# Varying a minibinder against fungal acyl carrier protein

The target is a fungal acyl carrier protein: MFRLALRAAPRYVRPVAVPRAMAVRAYSAASLTKEDVTSRVLDVLKSFEKVDASKLAPTSEFTADLGLDSLDAVEVVMAIEEEFAIEIPDAEADAIDSVDKAIEYVIKTPEAH

The starting minibinder is: SEEERRQRFYVRMLQRYASILLRESAANGGKPDIKKVLRFKALVDSQPHLAAKYPEIFRRLKEILSTLIRLHNQ

This is the structural model for those sequences.
């Protein structure tokens, strides 16, 4: 039995009723803005009980600013993978130690949505 | 299936935990953080269903766990 089905339980929202923007697959390449990615990454981090929202900013470092240890950082990066439906290779996941690095990775990843 | 995706995701999380703990131990003169090792142990031990489904992966995870415990006890 999965104990860690996903700590970001807020993702139980039903799919958008009309994915009109997604009805034409060409839309997905143009639909991710930096603003959209930033907002969604910040929301993932807000779902973590350890994270103080008042310390959360696009420049926040996971350990130094948010007090997350290295195992917590694994959970955060994996929550980002699920939010954007991507798989981040281990070596690259290890380098994501701040909010802006997570945003940067997602923006440059073509399959992210 | 969605169930299989979630299972692979969880197994991958455990593999990342193991990798990080080994690296941190090496960077700290071979001294792992015992609190993190015990968190890892509890997660690995709580998944007998996944251990049966992914026996080679869990054999390696348990070997890494044993190594970390030995390093702590030295």
């Amino acid at each position: 039995m999965f104990r860690l089905a996903l700590r970001a339980a807020p993702r139980y929202v039903r799919p958008v009723a009309v994915p009109r923007a997604m009805a034409v697959r060409a839309y997905s390449a143009a639909s991710l803005t930096k603003e959209d990615v930033t907002s969604r990454v910040l929301d993932v981090l807000k779902s973590f009980e350890k994270v103080d929202a008042s310390k959360l900013a696009p420049t926040s470092e996971f350990t130094a600013d948010l007090g997350l240890d290295s195992l917590d950082a694994v959970e955060v990066v994996m929550a980002i993978e699920e939010e954007f439906a991507i798989e981040i290779p281990d070596a690259e996941a290890d380098a994501i130690d701040s909010v802006d690095k997570a945003i940067e990775y997602v923006i440059k990843t073509p399959e992210a949505h | 299936s969605e169930e299989e995706r979630r299972q692979r995701f969880y197994v991958r999380m455990l593999q990342r935990y193991a990798s990080i703990l080994l690296r941190e131990s090496a960077a700290n003169g071979g001294k792992p953080d015992i609190k993190k090792v015990l968190r890892f142990k509890a997660l690995v031990d709580s998944q007998p269903h996944l251990a049966a489904k992914y026996p080679e992966i869990f054999r390696r995870l348990k070997e890494i766990l044993s190594t970390l415990i030995r390093l702590h006890n030295q």

All structures and effects on binding described here are computed, and none has been tested in the lab.

## Q7Y and R12Y

The first mutant combines Q7Y and R12Y on the binder's first helix, and it underperforms the starting design in silico. Position 7 has no lasting contact with the target either way. Binder R12 lies against target M78 and forms salt bridges with E81 and E87. Tyrosine keeps M78 and hydrogen-bonds to target D90, but the bridges disappear, as does the one from binder R16 to target E81. Lost charge pairing is the likely cost. The starting design remains the template, the best design so far, on which each new mutant is built.

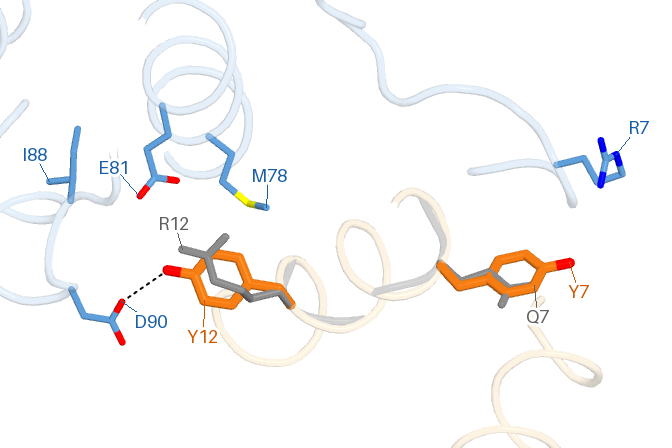
R12Y and Q7Y near target R7, M78, E81 and D90, with the old binder overlaid on the new pose, old side chains in gray, new ones in orange and target residues in blue. These views use one predicted model apiece and draw its polar contacts as dashes; the discussion ignores those that don't recur across predictions.

## R16V and R23Y

Together, R16V and R23Y are predicted to be strongly deleterious. In the template, binder R16 rests on target V74 and M78, pairs with E81 and D90, and hydrogen-bonds to the I88 backbone. Further along the first helix, binder R23 pairs with target D94. Neither replacement can form a salt bridge, but the mutant cannot be placed reliably on the target, so its contacts are unknown.

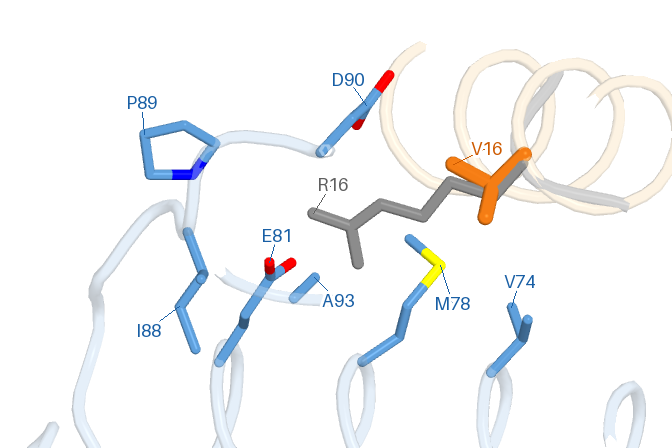
R16V overlaid on the template's pose, near target V74, M78, E81, I88 and D90.

## Y10W and R16F

The mutant carrying Y10W and R16F underperforms by a wide margin in silico. Binder Y10 lies against target F2 and L4, whereas tryptophan only grazes R3. Phenylalanine at 16 covers target V74, M78, D90, A93 and D94, but offers neither charge nor hydrogen bond donors. That suggests filling the space is not enough, although Y10W may share the blame.

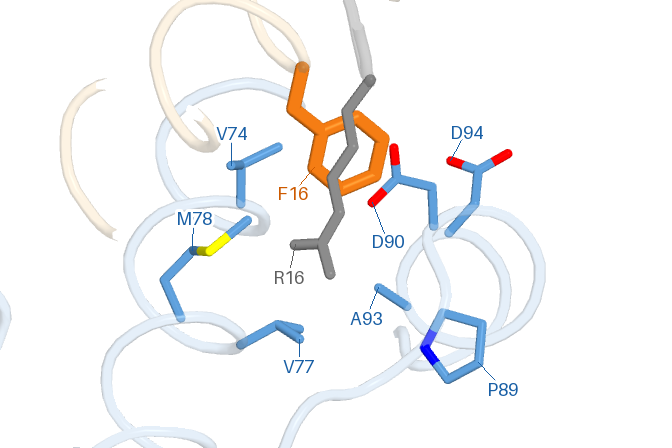
R16F among target V74, M78, D90, A93 and D94.

## I20M

I20M is predicted to be neutral. The isoleucine, on the binder's first helix, touches target V74, and the longer methionine reaches S70 as well. The extra reach brings no evident benefit, so the template keeps I20.

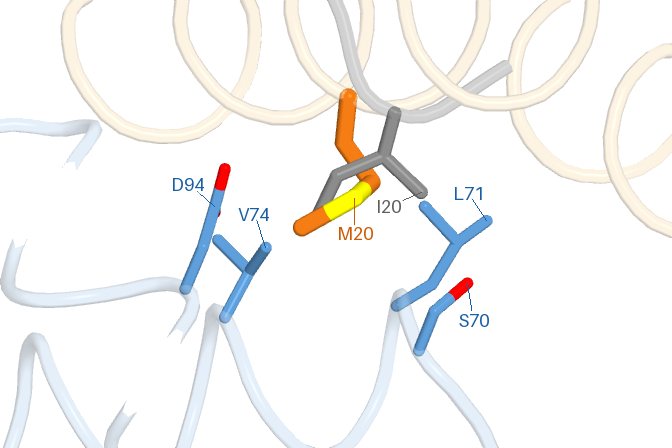
I20M beside target S70, L71, V74 and D94.

## L21E

One position along, L21E underperforms in silico. Binder L21 makes a hydrophobic contact with target L71, which glutamate gives up for a glancing approach to S70. Binder K36 also slips off target D69. An acid is probably a poor fit beside a leucine on an already acidic surface.

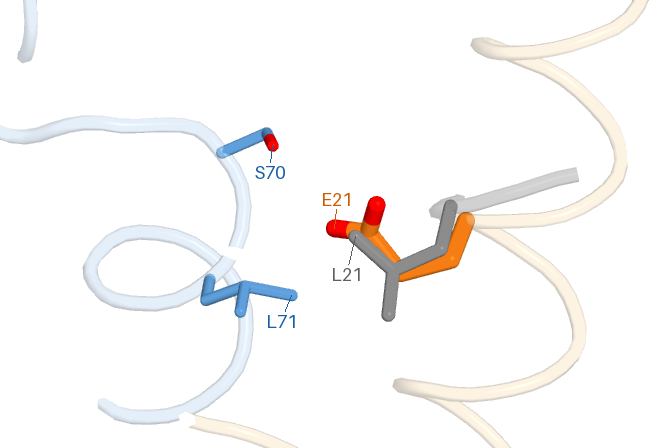
L21E next to target S70 and L71.

## R16Y

On its own, R16Y is predicted to be strongly deleterious. Tyrosine finds plenty to do, lying against target V74, D90 and A93 and hydrogen-bonding to D94 and the D90 backbone. Gone, however, are the salt bridges to target E81 and D90 and the bond to the I88 backbone. Every uncharged replacement at binder position 16 accompanies a large drop, which points to a need for arginine's charge and hydrogen bonding geometry.

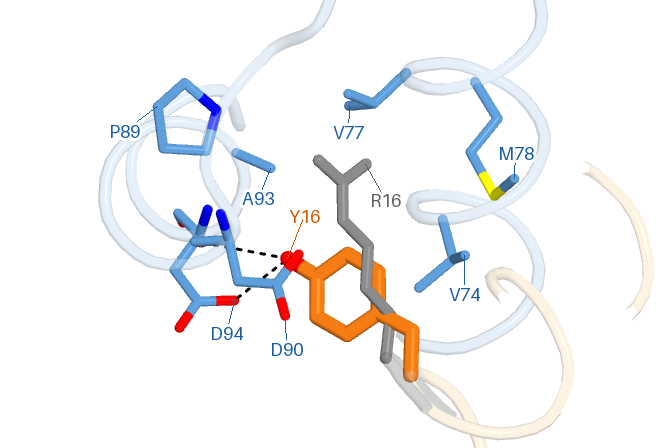
R16Y among target V74, M78, D90, A93 and D94.

## E3I

The E3I mutant outperforms the template in silico. Position 3 sits near the start of the binder's first helix, and neither residue holds a contact with the target, so contacts do not explain the gain. Removing a negative charge might ease the approach to an acidic partner. E3I is carried forward into the template.

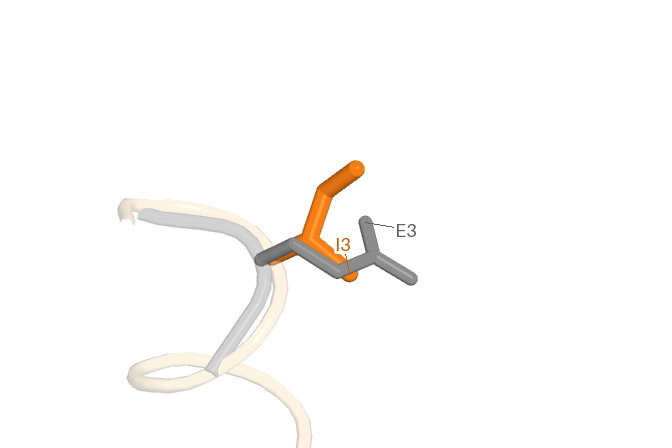
E3I with the old binder overlaid on the new pose and no target residue close enough to draw.

## R23H

Against this new template, R23H is predicted to be deleterious. Binder R23 forms a salt bridge with target D94, while histidine makes no persistent contact. Being shorter and mostly uncharged at neutral pH, it probably lacks both the reach and the attraction to hold the aspartate.

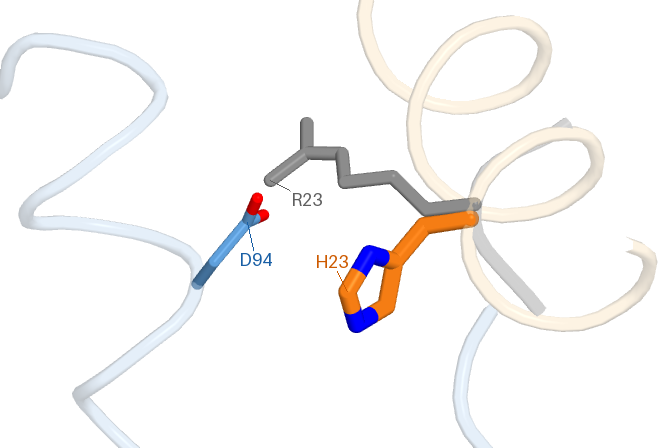
R23H and target D94.

## E24T

With E24T, the binder underperforms in silico. Its glutamate hydrogen-bonds to target S70, whereas threonine merely brushes D94. The binder also settles differently: its F9 and M13 gain contacts, but R12 loses target E87 and Y17 loses its hydrogen bond to target E75. Removing an acid seems unhelpful when that acid has a specific partner.

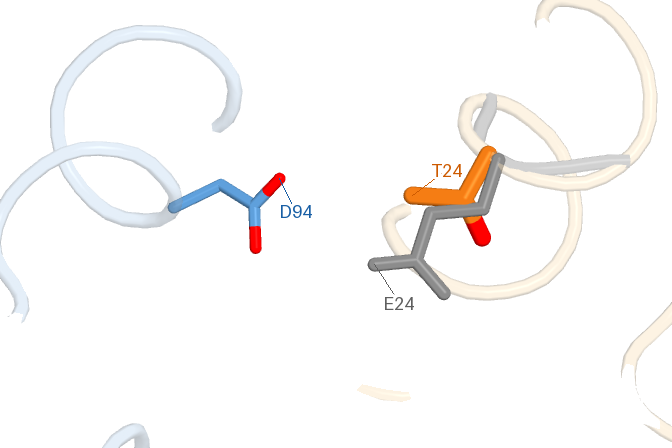
E24T near target D94, with the old binder overlaid on the new pose.

## Q47E

Q47E makes no appreciable difference in silico. This binder loop position has no stable contact with the target as either residue, which may be why the added charge is tolerated. The template keeps Q47.

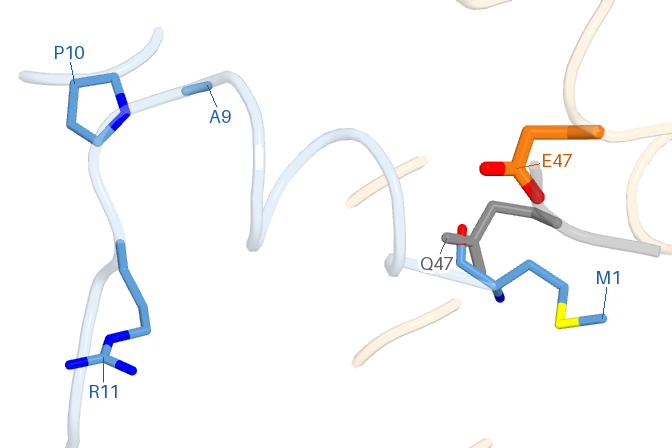
Q47E with target M1, A9, P10 and R11.

## R39E and S46N

On the binder's second helix, R39E and S46N are jointly predicted to be deleterious. In the current template, binder R39 touches target F2 and L71 and bridges to D69, D72 and E75. Glutamate loses all of this, plausibly repelled by the acidic cluster. Position 46 goes from no regular contact to skimming target R3, so the charge reversal is the likelier cause, though it is not tested alone.

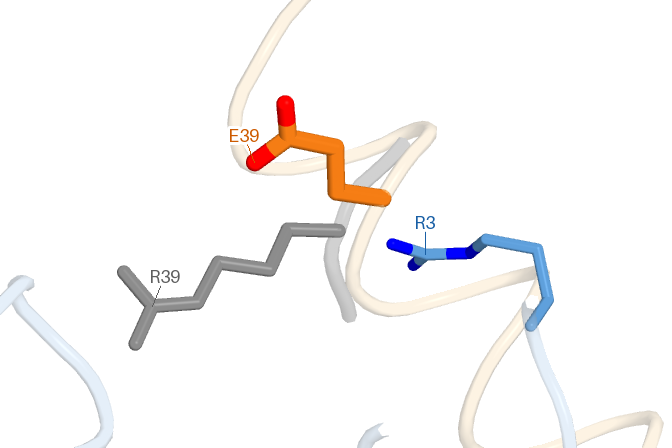
R39E and target R3, with the old binder overlaid on the new pose.

## R12K and R39Y

Pairing R12K with R39Y is predicted to be neutral. Lysine at 12 keeps target M78 and the salt bridge to E81, but lets go of E87. Tyrosine at 39 stays against target L71 without any salt bridges. Unless the substitutions offset each other, lysine can stand in at 12 and position 39 can manage without a positive charge. Neither is carried forward.

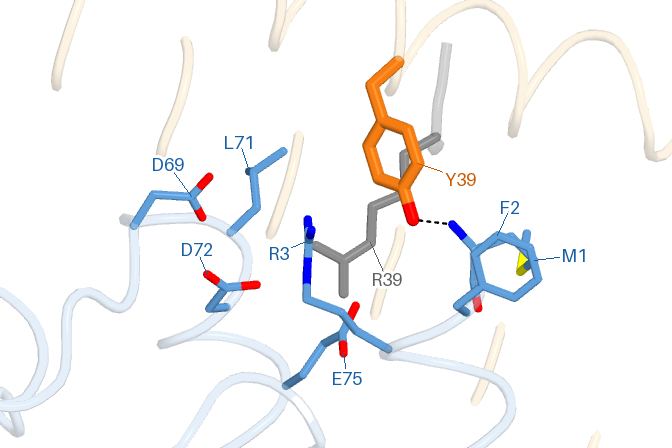
R39Y near target F2, D69, L71, D72 and E75.

## R12N

R12N underperforms severely in silico. Asparagine still touches target M78 but reaches neither E81 nor E87, and binder R16 loses its hydrogen bond to the target I88 backbone. Read alongside the tyrosine and lysine mutants, this suggests that position 12 needs a long, positive side chain able to pair with target E81.

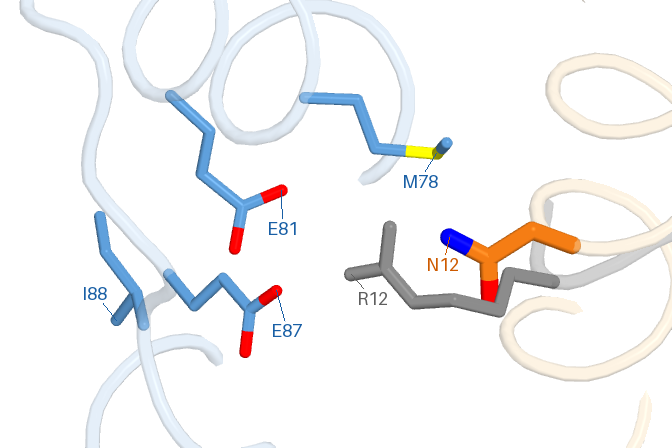
R12N beside target M78, E81, E87 and I88.

## F40V

The substitution F40V is predicted to be beneficial. Despite its size, the phenylalanine on the binder's second helix has no consistent contact with the target. With valine, the binder repositions and residue 40 meets target L71. The smaller hydrophobic side chain may let this helix sit more comfortably against the leucine. F40V joins E3I in the template.

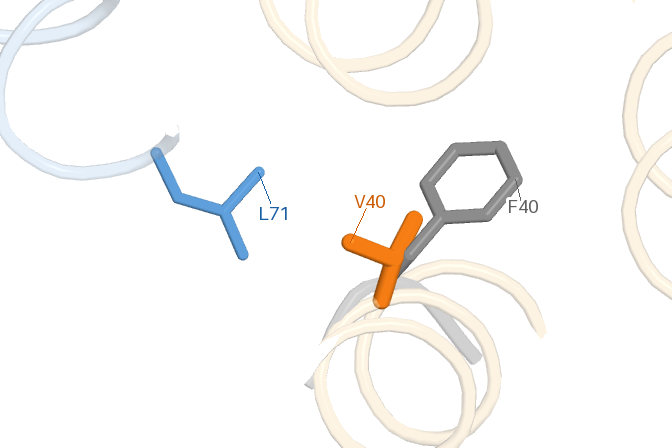
F40V next to target L71.

## F9R and Y17M

The mutant with F9R and Y17M outperforms the updated template in silico. Binder F9 rests on target M78 and E82. Arginine preserves those contacts and adds salt bridges to target E81 and E82, plus a hydrogen bond to the I86 backbone. Nearby, binder R6 also pairs with target E82.

Methionine at 17 stays against target L71, V74 and E75, giving up tyrosine's hydrogen bond to E75. The new charge pairs are an appealing explanation for the gain, but the two effects cannot be separated. Both substitutions enter the template.

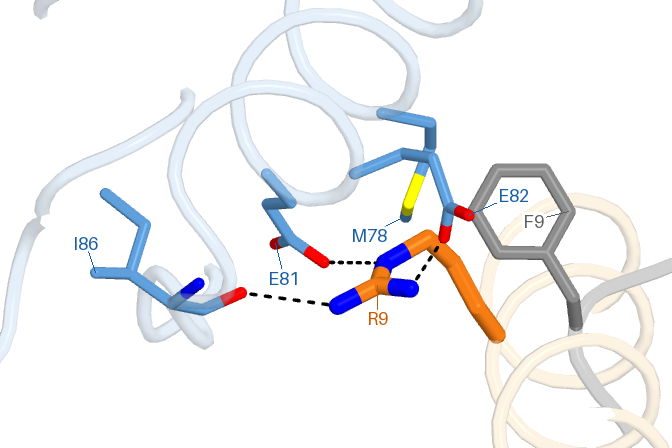
F9R among target M78, E81, E82 and I86.

## R9F and M13L

Combining the reversal R9F with M13L is predicted to be deleterious. Phenylalanine retains target M78 and E82 but forfeits the salt bridges and the backbone hydrogen bond. Leucine at 13 keeps methionine's contacts with target E75 and M78 and adds V74, which binder M17 loses. Binder R39 also ends up near the similarly charged target K50. The result is consistent with a useful R9, though M13L could contribute.

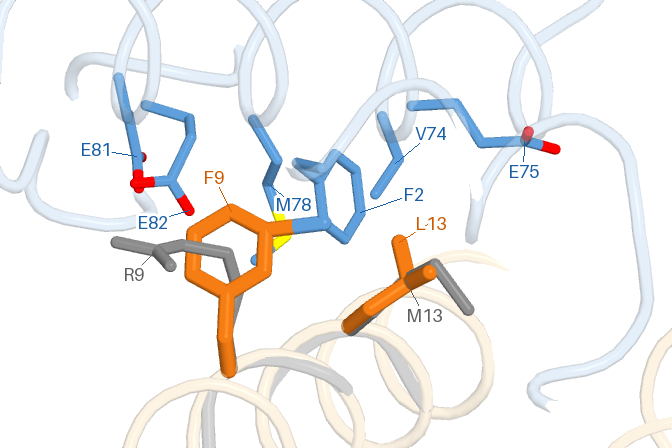
R9F and M13L near target V74, E75, M78, E81 and E82, with the old binder overlaid on the new pose.

## R9F and A27K

When R9F comes with A27K instead, the mutant again underperforms in silico. Binder position 27 has no sustained contact as alanine or lysine, while position 9 loses the same polar interactions as before. The shared reversal strengthens the case for R9 without fully isolating it.

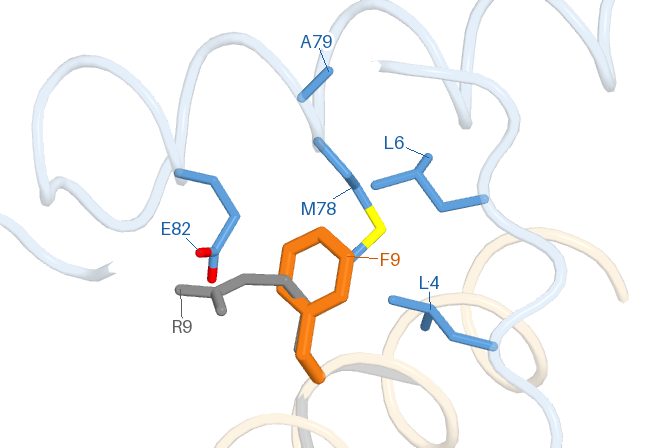
R9F near target M78, A79 and E82, with the old binder overlaid on the new pose.

## M17R

M17R is predicted to be deleterious. Locally the arginine looks promising: like methionine it touches target L71 and V74, and it adds a salt bridge to E75 and a hydrogen bond to the L71 backbone. Elsewhere, though, binder R6 loses its bridge to target E82, and binder R9 loses its packing against target E81 and its bond to the I86 backbone. Those losses may outweigh the new charge pair, and the template keeps M17.

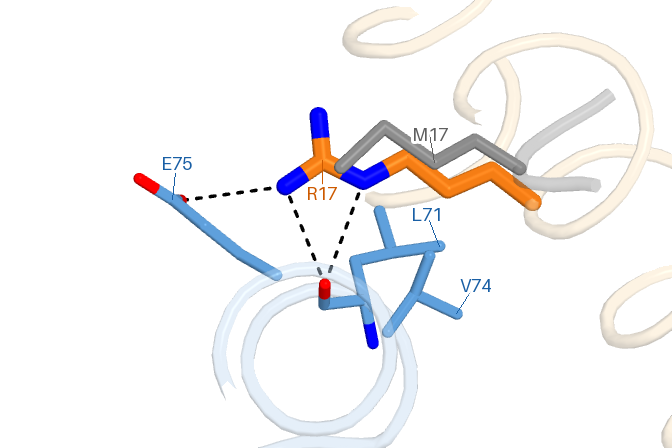
M17R beside target L71, V74 and E75.

## The design with E3I, F9R, Y17M and F40V

The best design overall carries E3I, F9R, Y17M and F40V, and it far outperforms the starting design in silico, with a confidently modeled interface.

Its sequence is: SEIERRQRRYVRMLQRMASILLRESAANGGKPDIKKVLRVKALVDSQPHLAAKYPEIFRRLKEILSTLIRLHNQ

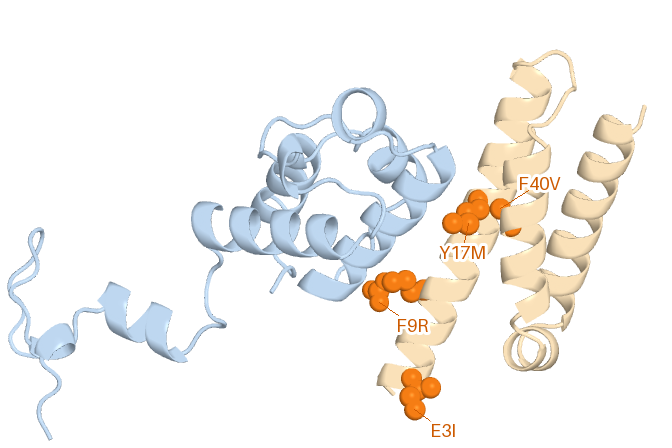
The final complex, with the target in pale blue, the binder in pale orange and the side chains changed by E3I, F9R, Y17M and F40V as orange spheres.

## What this target wants from a binder

The target presents a hydrophobic strip of L71, V74 and M78, bordered by acids. The predictions favor long, positive side chains along the binder's first helix to meet those acids. The clearest cases are arginine at 16, facing target D90 and the I88 backbone, and arginine or possibly lysine at 12, facing target E81. Arginine is also favored at 23, opposite target D94, and probably at 9, opposite target E81 and E82.

Over the strip itself, the favored design places methionines at binder positions 13 and 17 and a compact valine at 40. Binder E24 and K36 hydrogen-bond to target S70, although K36 is never varied. Binder R39 meets target D69, D72 and E75, but tyrosine appears tolerable there.

The predictions argue against uncharged replacements at binder positions 12, 16 and 23, threonine at 24, and acids at 21 and probably 39. Nor do they reward positive charge everywhere: arginine at 17 gains a salt bridge and still underperforms in silico, so a new contact should be weighed against what the rest of the interface gives up.